# Reading side-chain swaps in a minibinder for a YceI family protein

The target is a YceI family protein from Chitinophagia, and the sequence shown may cover only one domain of it. The binding site lies mostly on β-strands, with neighbouring loops and a short stretch of helix.

Target sequence: MSIRIFTTLLFILCTQAIFAQKNYSTTSAQVRFIAQDDSDIDALNKAAVCRLQSNGDLSFIMLIKDFKFEMADMQKHFNEEYMESDQFPRAFFNGKITNFNTVNFSKDGKYPVNVSGVMQVHGVKKAMETTGIIEIKGGVPKASAQFVVRLKDFKIGGILIKFVADEMNIDVVAAF

The binder is a helical protein of 66 residues.

Starting sequence: MAAEIETIGDLFEAMMSSSDELYRRAARALVEGDSEDPEYREVLDLMFSGDDEAKRAFRERLRAER

Backbone model:
Amino acid sequence: MSIRIFTTLLFILCTQAIFAQKNYSTTSAQVRFIAQDDSDIDALNKAAVCRLQSNGDLSFIMLIKDFKFEMADMQKHFNEEYMESDQFPRAFFNGKITNFNTVNFSKDGKYPVNVSGVMQVHGVKKAMETTGIIEIKGGVPKASAQFVVRLKDFKIGGILIKFVADEMNIDVVAAF
Amino acid sequence: MAAEIETIGDLFEAMMSSSDELYRRAARALVEGDSEDPEYREVLDLMFSGDDEAKRAFRERLRAER
């Protein structure tokens, strides 16, 4: 009699553990960059594709032409002269949230996280590490990070780069 | 004259397209599709990789299998 009850309870506990693992994706992640010394360089991309897997793997892809500037002339220079978006139409990030196991999806809150991976921009790959936040609300994550990128690390510009700050503040938000 | 996306191969070719509209449709279909399908997952991984050699190898495999 008691053995059957025990076996049934164990089965229920096992099935609940399986439901705790989930992958997340969005086609509407936001990436903004602002030049540190030139406030006219301010662009927002609202169509980045982001994937966050249950094991903490984190990936982004975005079209360079989806970055929008207030000034059409600046957007044209960005695409044609800086990023060369006809040749290099996409930016990529592939990495991992290295402390993902500290994020409790069952408890609302903001969890500081460490991100490590490889960024590919303008055809150039560069390893990067940064910190960010995973906010859990009702079991749903929202990822955000702010960091600095140097254009020269991605061979962006040349003669023209001397009129634009080299360092860009990057703000990333992915709501799943 | 919208292109039809009916197979995994169609999704892959849309991801490789220079058409921004077709790329966005394919990206949405790929990330919102069934991730448990091994071929679907392979195309998803290729989408994020930025690895042109791997993409070329995958295209050749699709052609061999028809």

Every structure here is computed, and every gain, loss or tie is an estimate rather than a measurement. Each trial makes one or more swaps in the binder and is compared with the parent sequence, meaning the best design up to that point.

## Trial 1: D20Q

Problem: Does D20Q sacrifice predicted binding strength?

Solution: No, predicted strength improves greatly. On the binder's second helix, D20 rests against target L63. Q20 keeps that contact and adds hydrogen bonds to target D66 and the backbone of K65. Glutamine reaches farther than aspartate and can donate hydrogen bonds, which probably suits it to an acidic neighbour. D20Q enters the parent sequence.

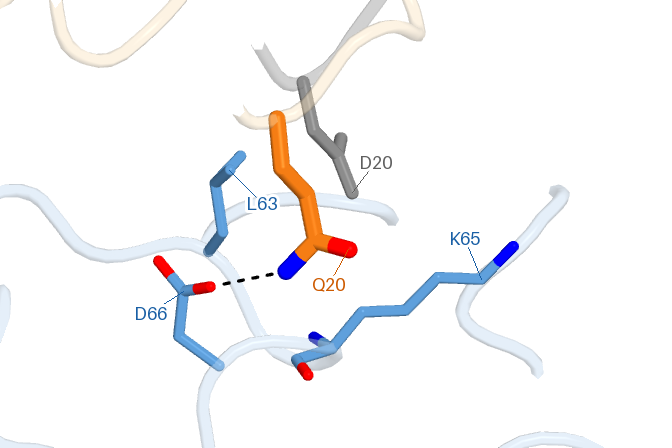
D20Q near target L63, K65 and D66, with the old side chain gray, the new one orange and the target's residues blue. Only one of the repeated predictions is pictured each time, with dashes for its possible hydrogen bonds; a bond that most other predictions lack is treated as absent in the text.

## Trial 2: Q20D/F48S/G50A

Problem: Would Q20D/F48S/G50A likely compromise the binder's hold on the target?

Solution: Yes, the predicted hold is far weaker, and the variant cannot be placed reliably. Q20D undoes the previous gain. Binder F48, on the third helix, lies across target V49, R51, S59, F60 and I61, a surface that serine is too small to cover. Binder G50 is a loop residue that only grazes target F92 and Q120. The three effects cannot be separated, and the parent stays.

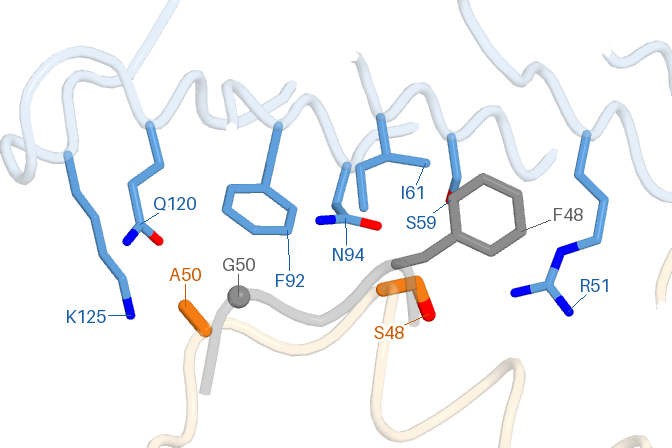
F48S and G50A laid onto the earlier design's pose, with target R51, S59, I61, F92 and N94.

## Trial 3: Y23F

Problem: Imagine a binder that differs from the parent sequence only by Y23F. How would its predicted affinity compare?

Solution: Its predicted affinity is higher. Y23, on the second helix, touches target L63, while F23 touches both L63 and I61. Removing the hydroxyl plausibly lets the ring settle more comfortably against these nonpolar side chains. Y23F is carried forward.

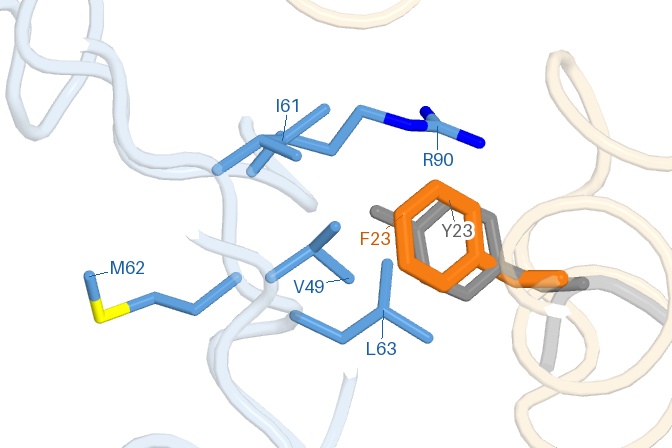
Y23F among target V49, I61, M62, L63 and R90.

## Trial 4: M15Y/M16W

Problem: In deciding what to keep, should we expect M15Y/M16W to bind worse than the parent?

Solution: Yes, it is predicted to bind worse. Both positions, on the binder's first helix, hydrogen-bond to target R90 through their backbones before and after the swaps. The bulky rings gain no contact there, though the contacts do not explain the decline. Both methionines stay.

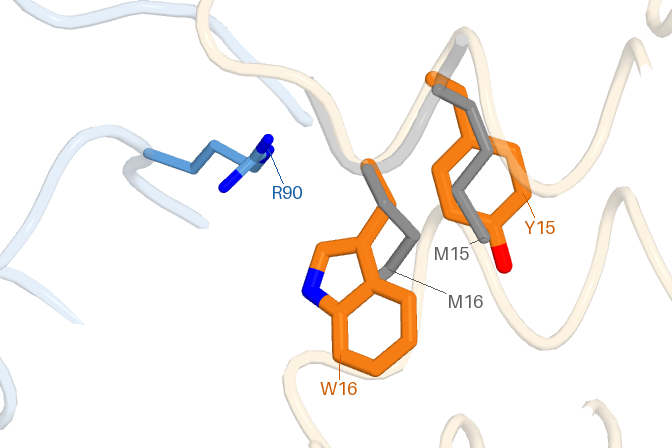
M15Y and M16W beside target R90.

## Trial 5: A27I/S49T

Problem: Which tag fits the prediction for A27I/S49T: better, worse or tie?

Solution: Worse, by a wide margin. Binder A27, on the second helix, just brushes target T27 and V49, whereas I27 presses against V49. On the third helix, S49T trades a faint contact with target F92 for one with N94. Meanwhile binder V31 loses its contact with target S25.

Isoleucine may prop the helix away from the target, and both new residues are β-branched, which helices tend to disfavor. Neither swap is tested alone, and neither is kept.

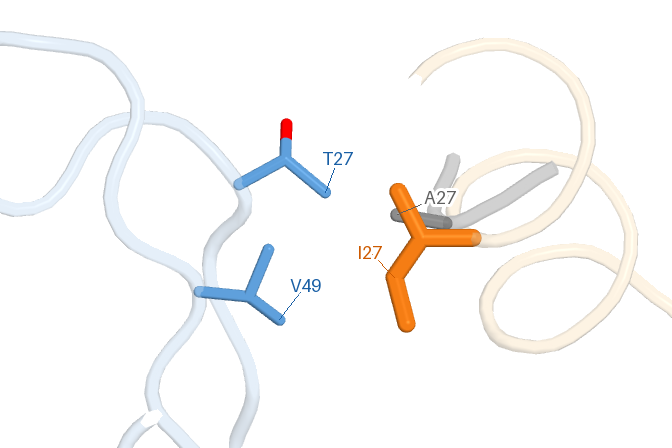
A27I with target T27 and V49.

## Trial 6: M16Q/F48P

Problem: Does M16Q/F48P give up binding strength in the prediction?

Solution: Yes, much predicted strength is lost, and no dependable binding arrangement emerges. Binder M16 bonds to target R90 through its backbone, which glutamine could also do. F48 covers the strand surface, now including target C50, and makes a backbone hydrogen bond to N94. Proline removes the ring and tends to disrupt helices, making it the likelier, though unproven, cause. The parent is unchanged.

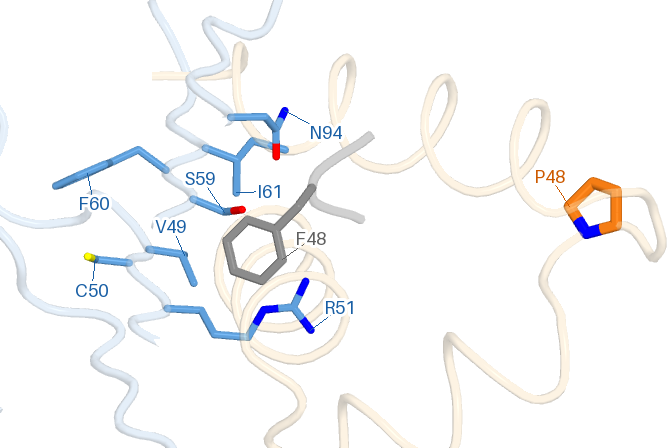
F48P laid onto the earlier design's pose, with target V49, C50, R51, S59, F60, I61 and N94.

## Trial 7: M47D

Problem: Is M47D likely to loosen the binder's hold?

Solution: Yes, the modelled hold loosens sharply. M47, on the third helix, sits against target I61, while D47 only skims I61 and F92. Binder F23 picks up target V49, but that does not compensate. This lone swap suggests that a short, charged side chain is a poor partner for the hydrophobic surface around I61. M47 is retained.

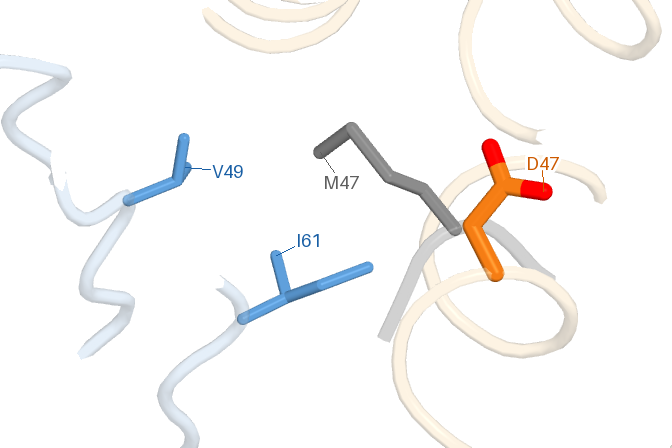
M47D near target V49 and I61.

## Trial 8: F48R/K55W

Problem: Picture the parent with only F48R/K55W changed. How would the computed affinity compare?

Solution: Computed affinity is far lower, and the binder's position becomes uncertain. F48R puts a positive charge where the ring met target I61 and the positively charged R51, so repulsion and lost packing are both plausible. K55, on the fourth helix, had only a glancing contact with target F92, and tryptophan's own effect there is unknown. Both swaps are discarded.

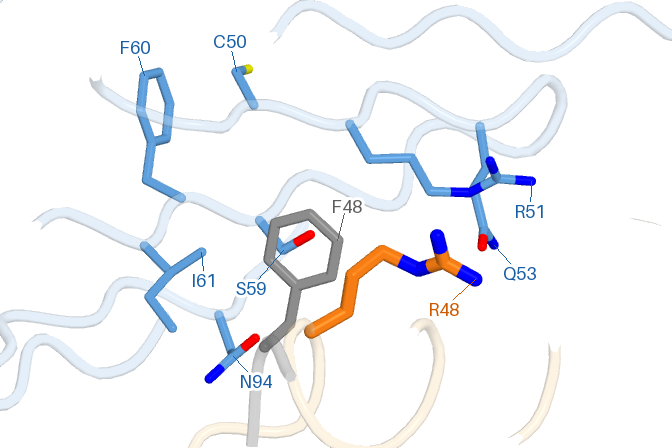
F48R among target C50, R51, Q53, S59, F60, I61 and N94.

## Trial 9: F48L/A54K

Problem: Before we keep or drop F48L/A54K, should we expect it to bind worse than the parent?

Solution: No, it is predicted to bind better. Binder L48 gives up target V49 and C50 but still covers R51, S59, F60 and I61, and keeps the backbone bond to N94. Position 54, on the fourth helix, has no lasting target contact as either alanine or lysine.

The interface also shifts. Binder F23 gains target V49 and M62, and binder S49 gains a backbone bond to N94. Binder M15 and S17 lose their backbone bonds to target R90, and Q20 leaves L63. A smaller hydrophobic residue at 48 may let the helices reseat, although A54K could contribute. Both swaps join the parent.

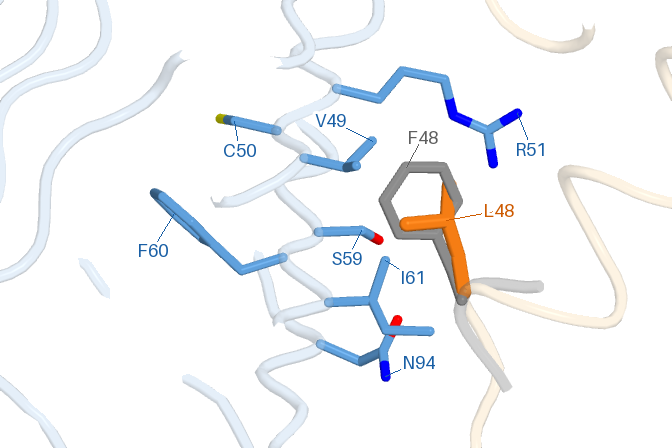
F48L with target V49, C50, R51, S59, F60, I61 and N94.

## Trial 10: D37N/L46V

Problem: Would you label the prediction for D37N/L46V better, worse or tie?

Solution: Tie. Binder position 37 is in a loop and 46 is on the third helix, and neither touches the target consistently before or after, which fits the neutral result. Binder Q20 regains target L63 without evident benefit. The parent stands.

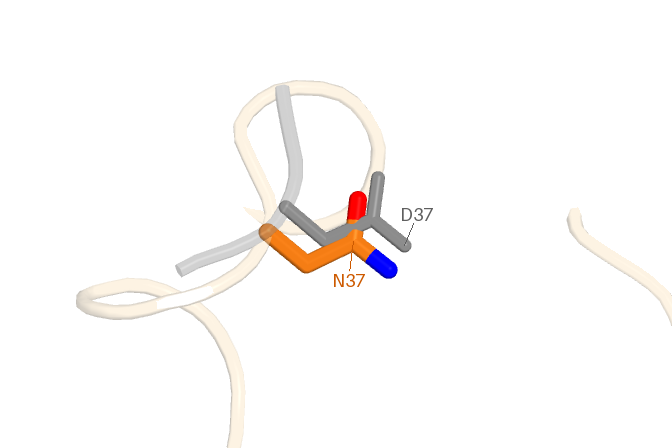
D37N, with no target residue close enough to be drawn.

## Trial 11: S18G/F23L/D45N

Problem: Does S18G/F23L/D45N cost predicted binding strength?

Solution: Yes, predicted strength falls steeply, leaving no trustworthy model of the complex. Binder S18, in a loop, lightly touches target L63, K65 and P89, and glycine may make that loop floppier. F23L shrinks the side chain spanning target V49, I61, M62 and L63. D45N removes the charge behind the third helix's salt bridge to target R51. Any of these could matter, and none is kept.

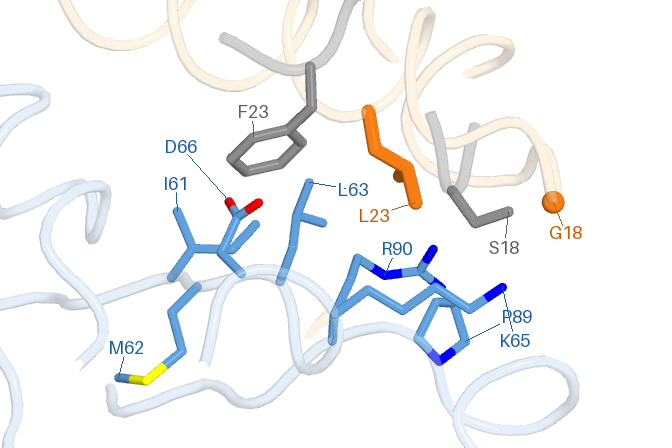
F23L and S18G with target I61, M62, L63, K65, D66, P89 and R90.

## Trial 12: M16Q/F23L/M47K

Problem: Would M16Q/F23L/M47K probably weaken the binder's grip?

Solution: Yes, the expected grip is much weaker, and the binder finds no convincing placement. M16Q alters the residue whose backbone meets target R90. F23L and M47K both change side chains lying against target I61, removing a ring and adding a charge. That fits the damage from M47D, but lysine is not isolated here. The parent remains.

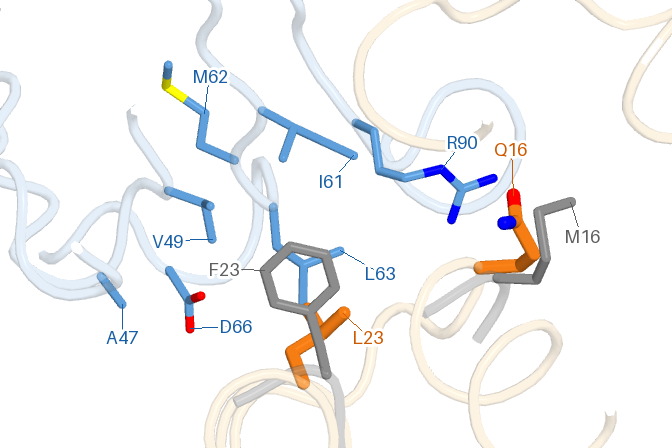
F23L and M16Q laid onto the earlier design's pose, with target V49, I61, M62, L63, D66 and R90.

## Trial 13: S18F/Q20V/F23I

Problem: Suppose a binder differs from the parent only by S18F/Q20V/F23I. Where would its predicted affinity stand?

Solution: Predicted affinity is far lower, with no credible bound position. Valine cannot make the side-chain hydrogen bonds that binder Q20 forms with target K65 and D66. Isoleucine lacks the broad face F23 offers to target I61 and L63, and F18 may crowd the loop near K65. The blame cannot be divided, and all three are dropped.

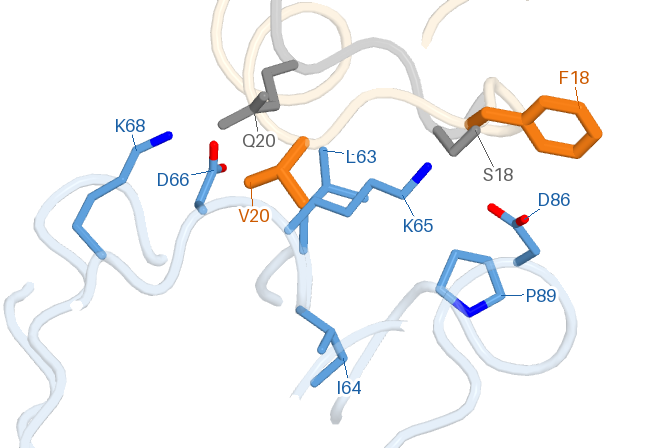
S18F and Q20V laid onto the earlier design's pose, with target L63, K65, D66, K68 and P89.

## Trial 14: S18A/R41L

Problem: As we sort the designs, should S18A/R41L be expected to bind worse than the parent?

Solution: Yes, it is predicted to bind far worse, and its placement is unreliable. Binder S18 only brushes target L63, K65 and P89, and R41 on the third helix has no persistent target contact, so the contacts do not explain the loss. Serine may help shape its loop, but every swap at 18 comes with other changes. The parent is kept.

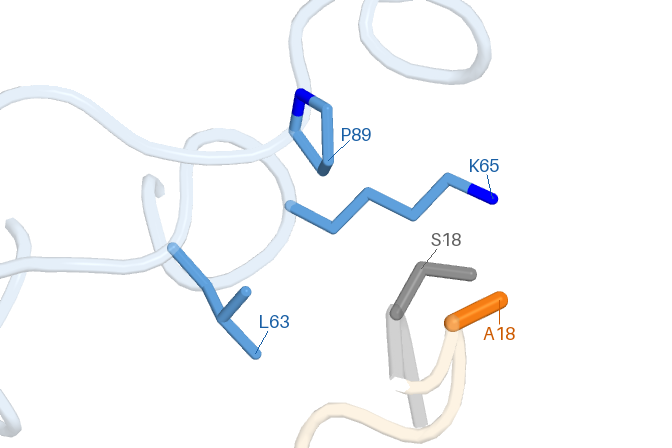
S18A laid onto the earlier design's pose, with target L63, K65 and P89.

## Trial 15: G33N

Problem: Is G33N better, worse or a tie in the prediction?

Solution: A tie. Position 33, on the binder's second helix, makes no regular target contact as glycine or asparagine. Binder Q20 again picks up target L63 with no clear gain. G33N is not carried forward.

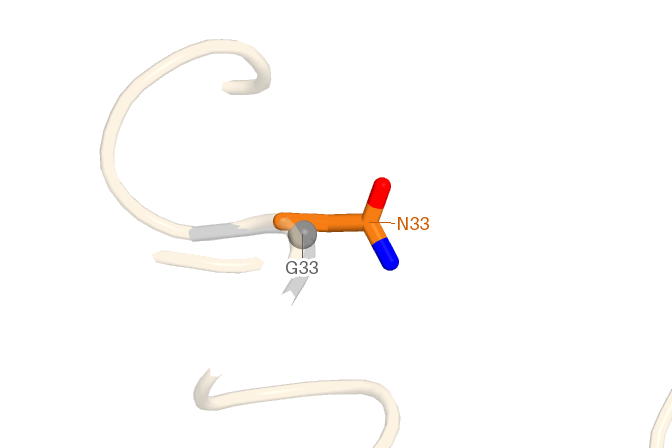
G33N, with no target residue near enough to appear.

## Trial 16: S19D/D37N/K55M

Problem: Does S19D/D37N/K55M sacrifice computed binding strength?

Solution: No, computed strength improves. Binder K55 sits near target R90, positive charge beside positive charge, whereas M55 rests against target F92. Loop position 19 grazes target L63 as either serine or aspartate, position 37 stays out of contact, and binder F23 loses target V49. Exchanging repulsion for hydrophobic contact makes K55M the most plausible contributor, though it is not tested alone. All three swaps are kept.

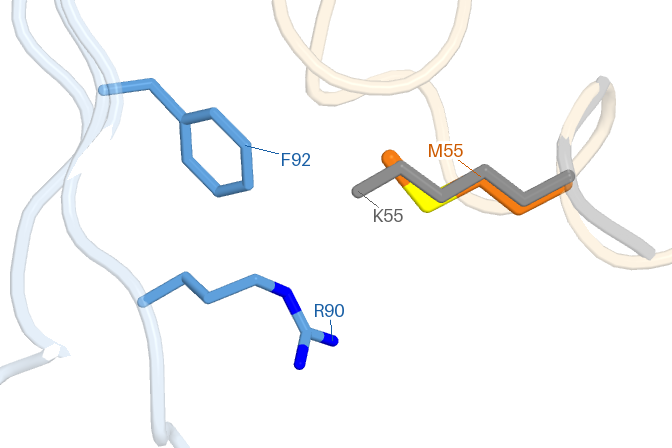
K55M with target R90 and F92.

## The resulting design

The best design overall comes from trial 16 and carries S19D/D20Q/Y23F/D37N/F48L/A54K/K55M. It is predicted to bind far better than the start, with a confidently modelled interface.

Final sequence: MAAEIETIGDLFEAMMSSDQELFRRAARALVEGDSENPEYREVLDLMLSGDDEKMRAFRERLRAER

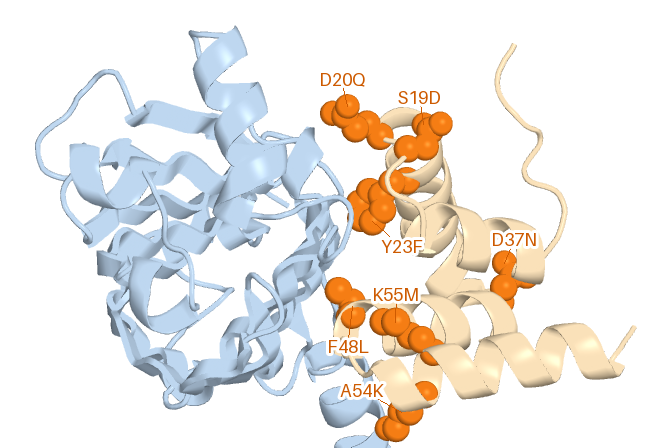
The whole final complex, with the target pale blue, the binder pale orange and the side chains that differ from the start as orange spheres.

## What this target wants

The predictions favor hydrophobic cover for the strand surface around target I61. Binder F23 spans I61, M62 and L63, M47 meets I61, and L48 lies across R51, S59, F60 and I61. Phenylalanine outperforms tyrosine at 23, while leucine and isoleucine there appear only in poorly performing combinations. Position 48 accommodates leucine or phenylalanine, but the variants with serine, proline or arginine all fare badly.

Around this core, the predictions favor matched polar partners. Glutamine at binder position 20 hydrogen-bonds to target K65 and D66, and is the largest gain traced to a single swap. The final model also keeps salt bridges from binder R24 to target D66 and from binder D45 to target R51. The backbones of binder M16, L48 and G50 bond to target R90, N94 and Q120, respectively. At the edges, binder V31 rests on target S25 and T27, and binder M55 on target F92.

The clearest things to avoid are aspartate at binder positions 20 and 47. The combined trials also argue, less firmly, against positive charge at 47, 48 or 55, large rings at 15 and 16, added bulk at 27, and replacing S18.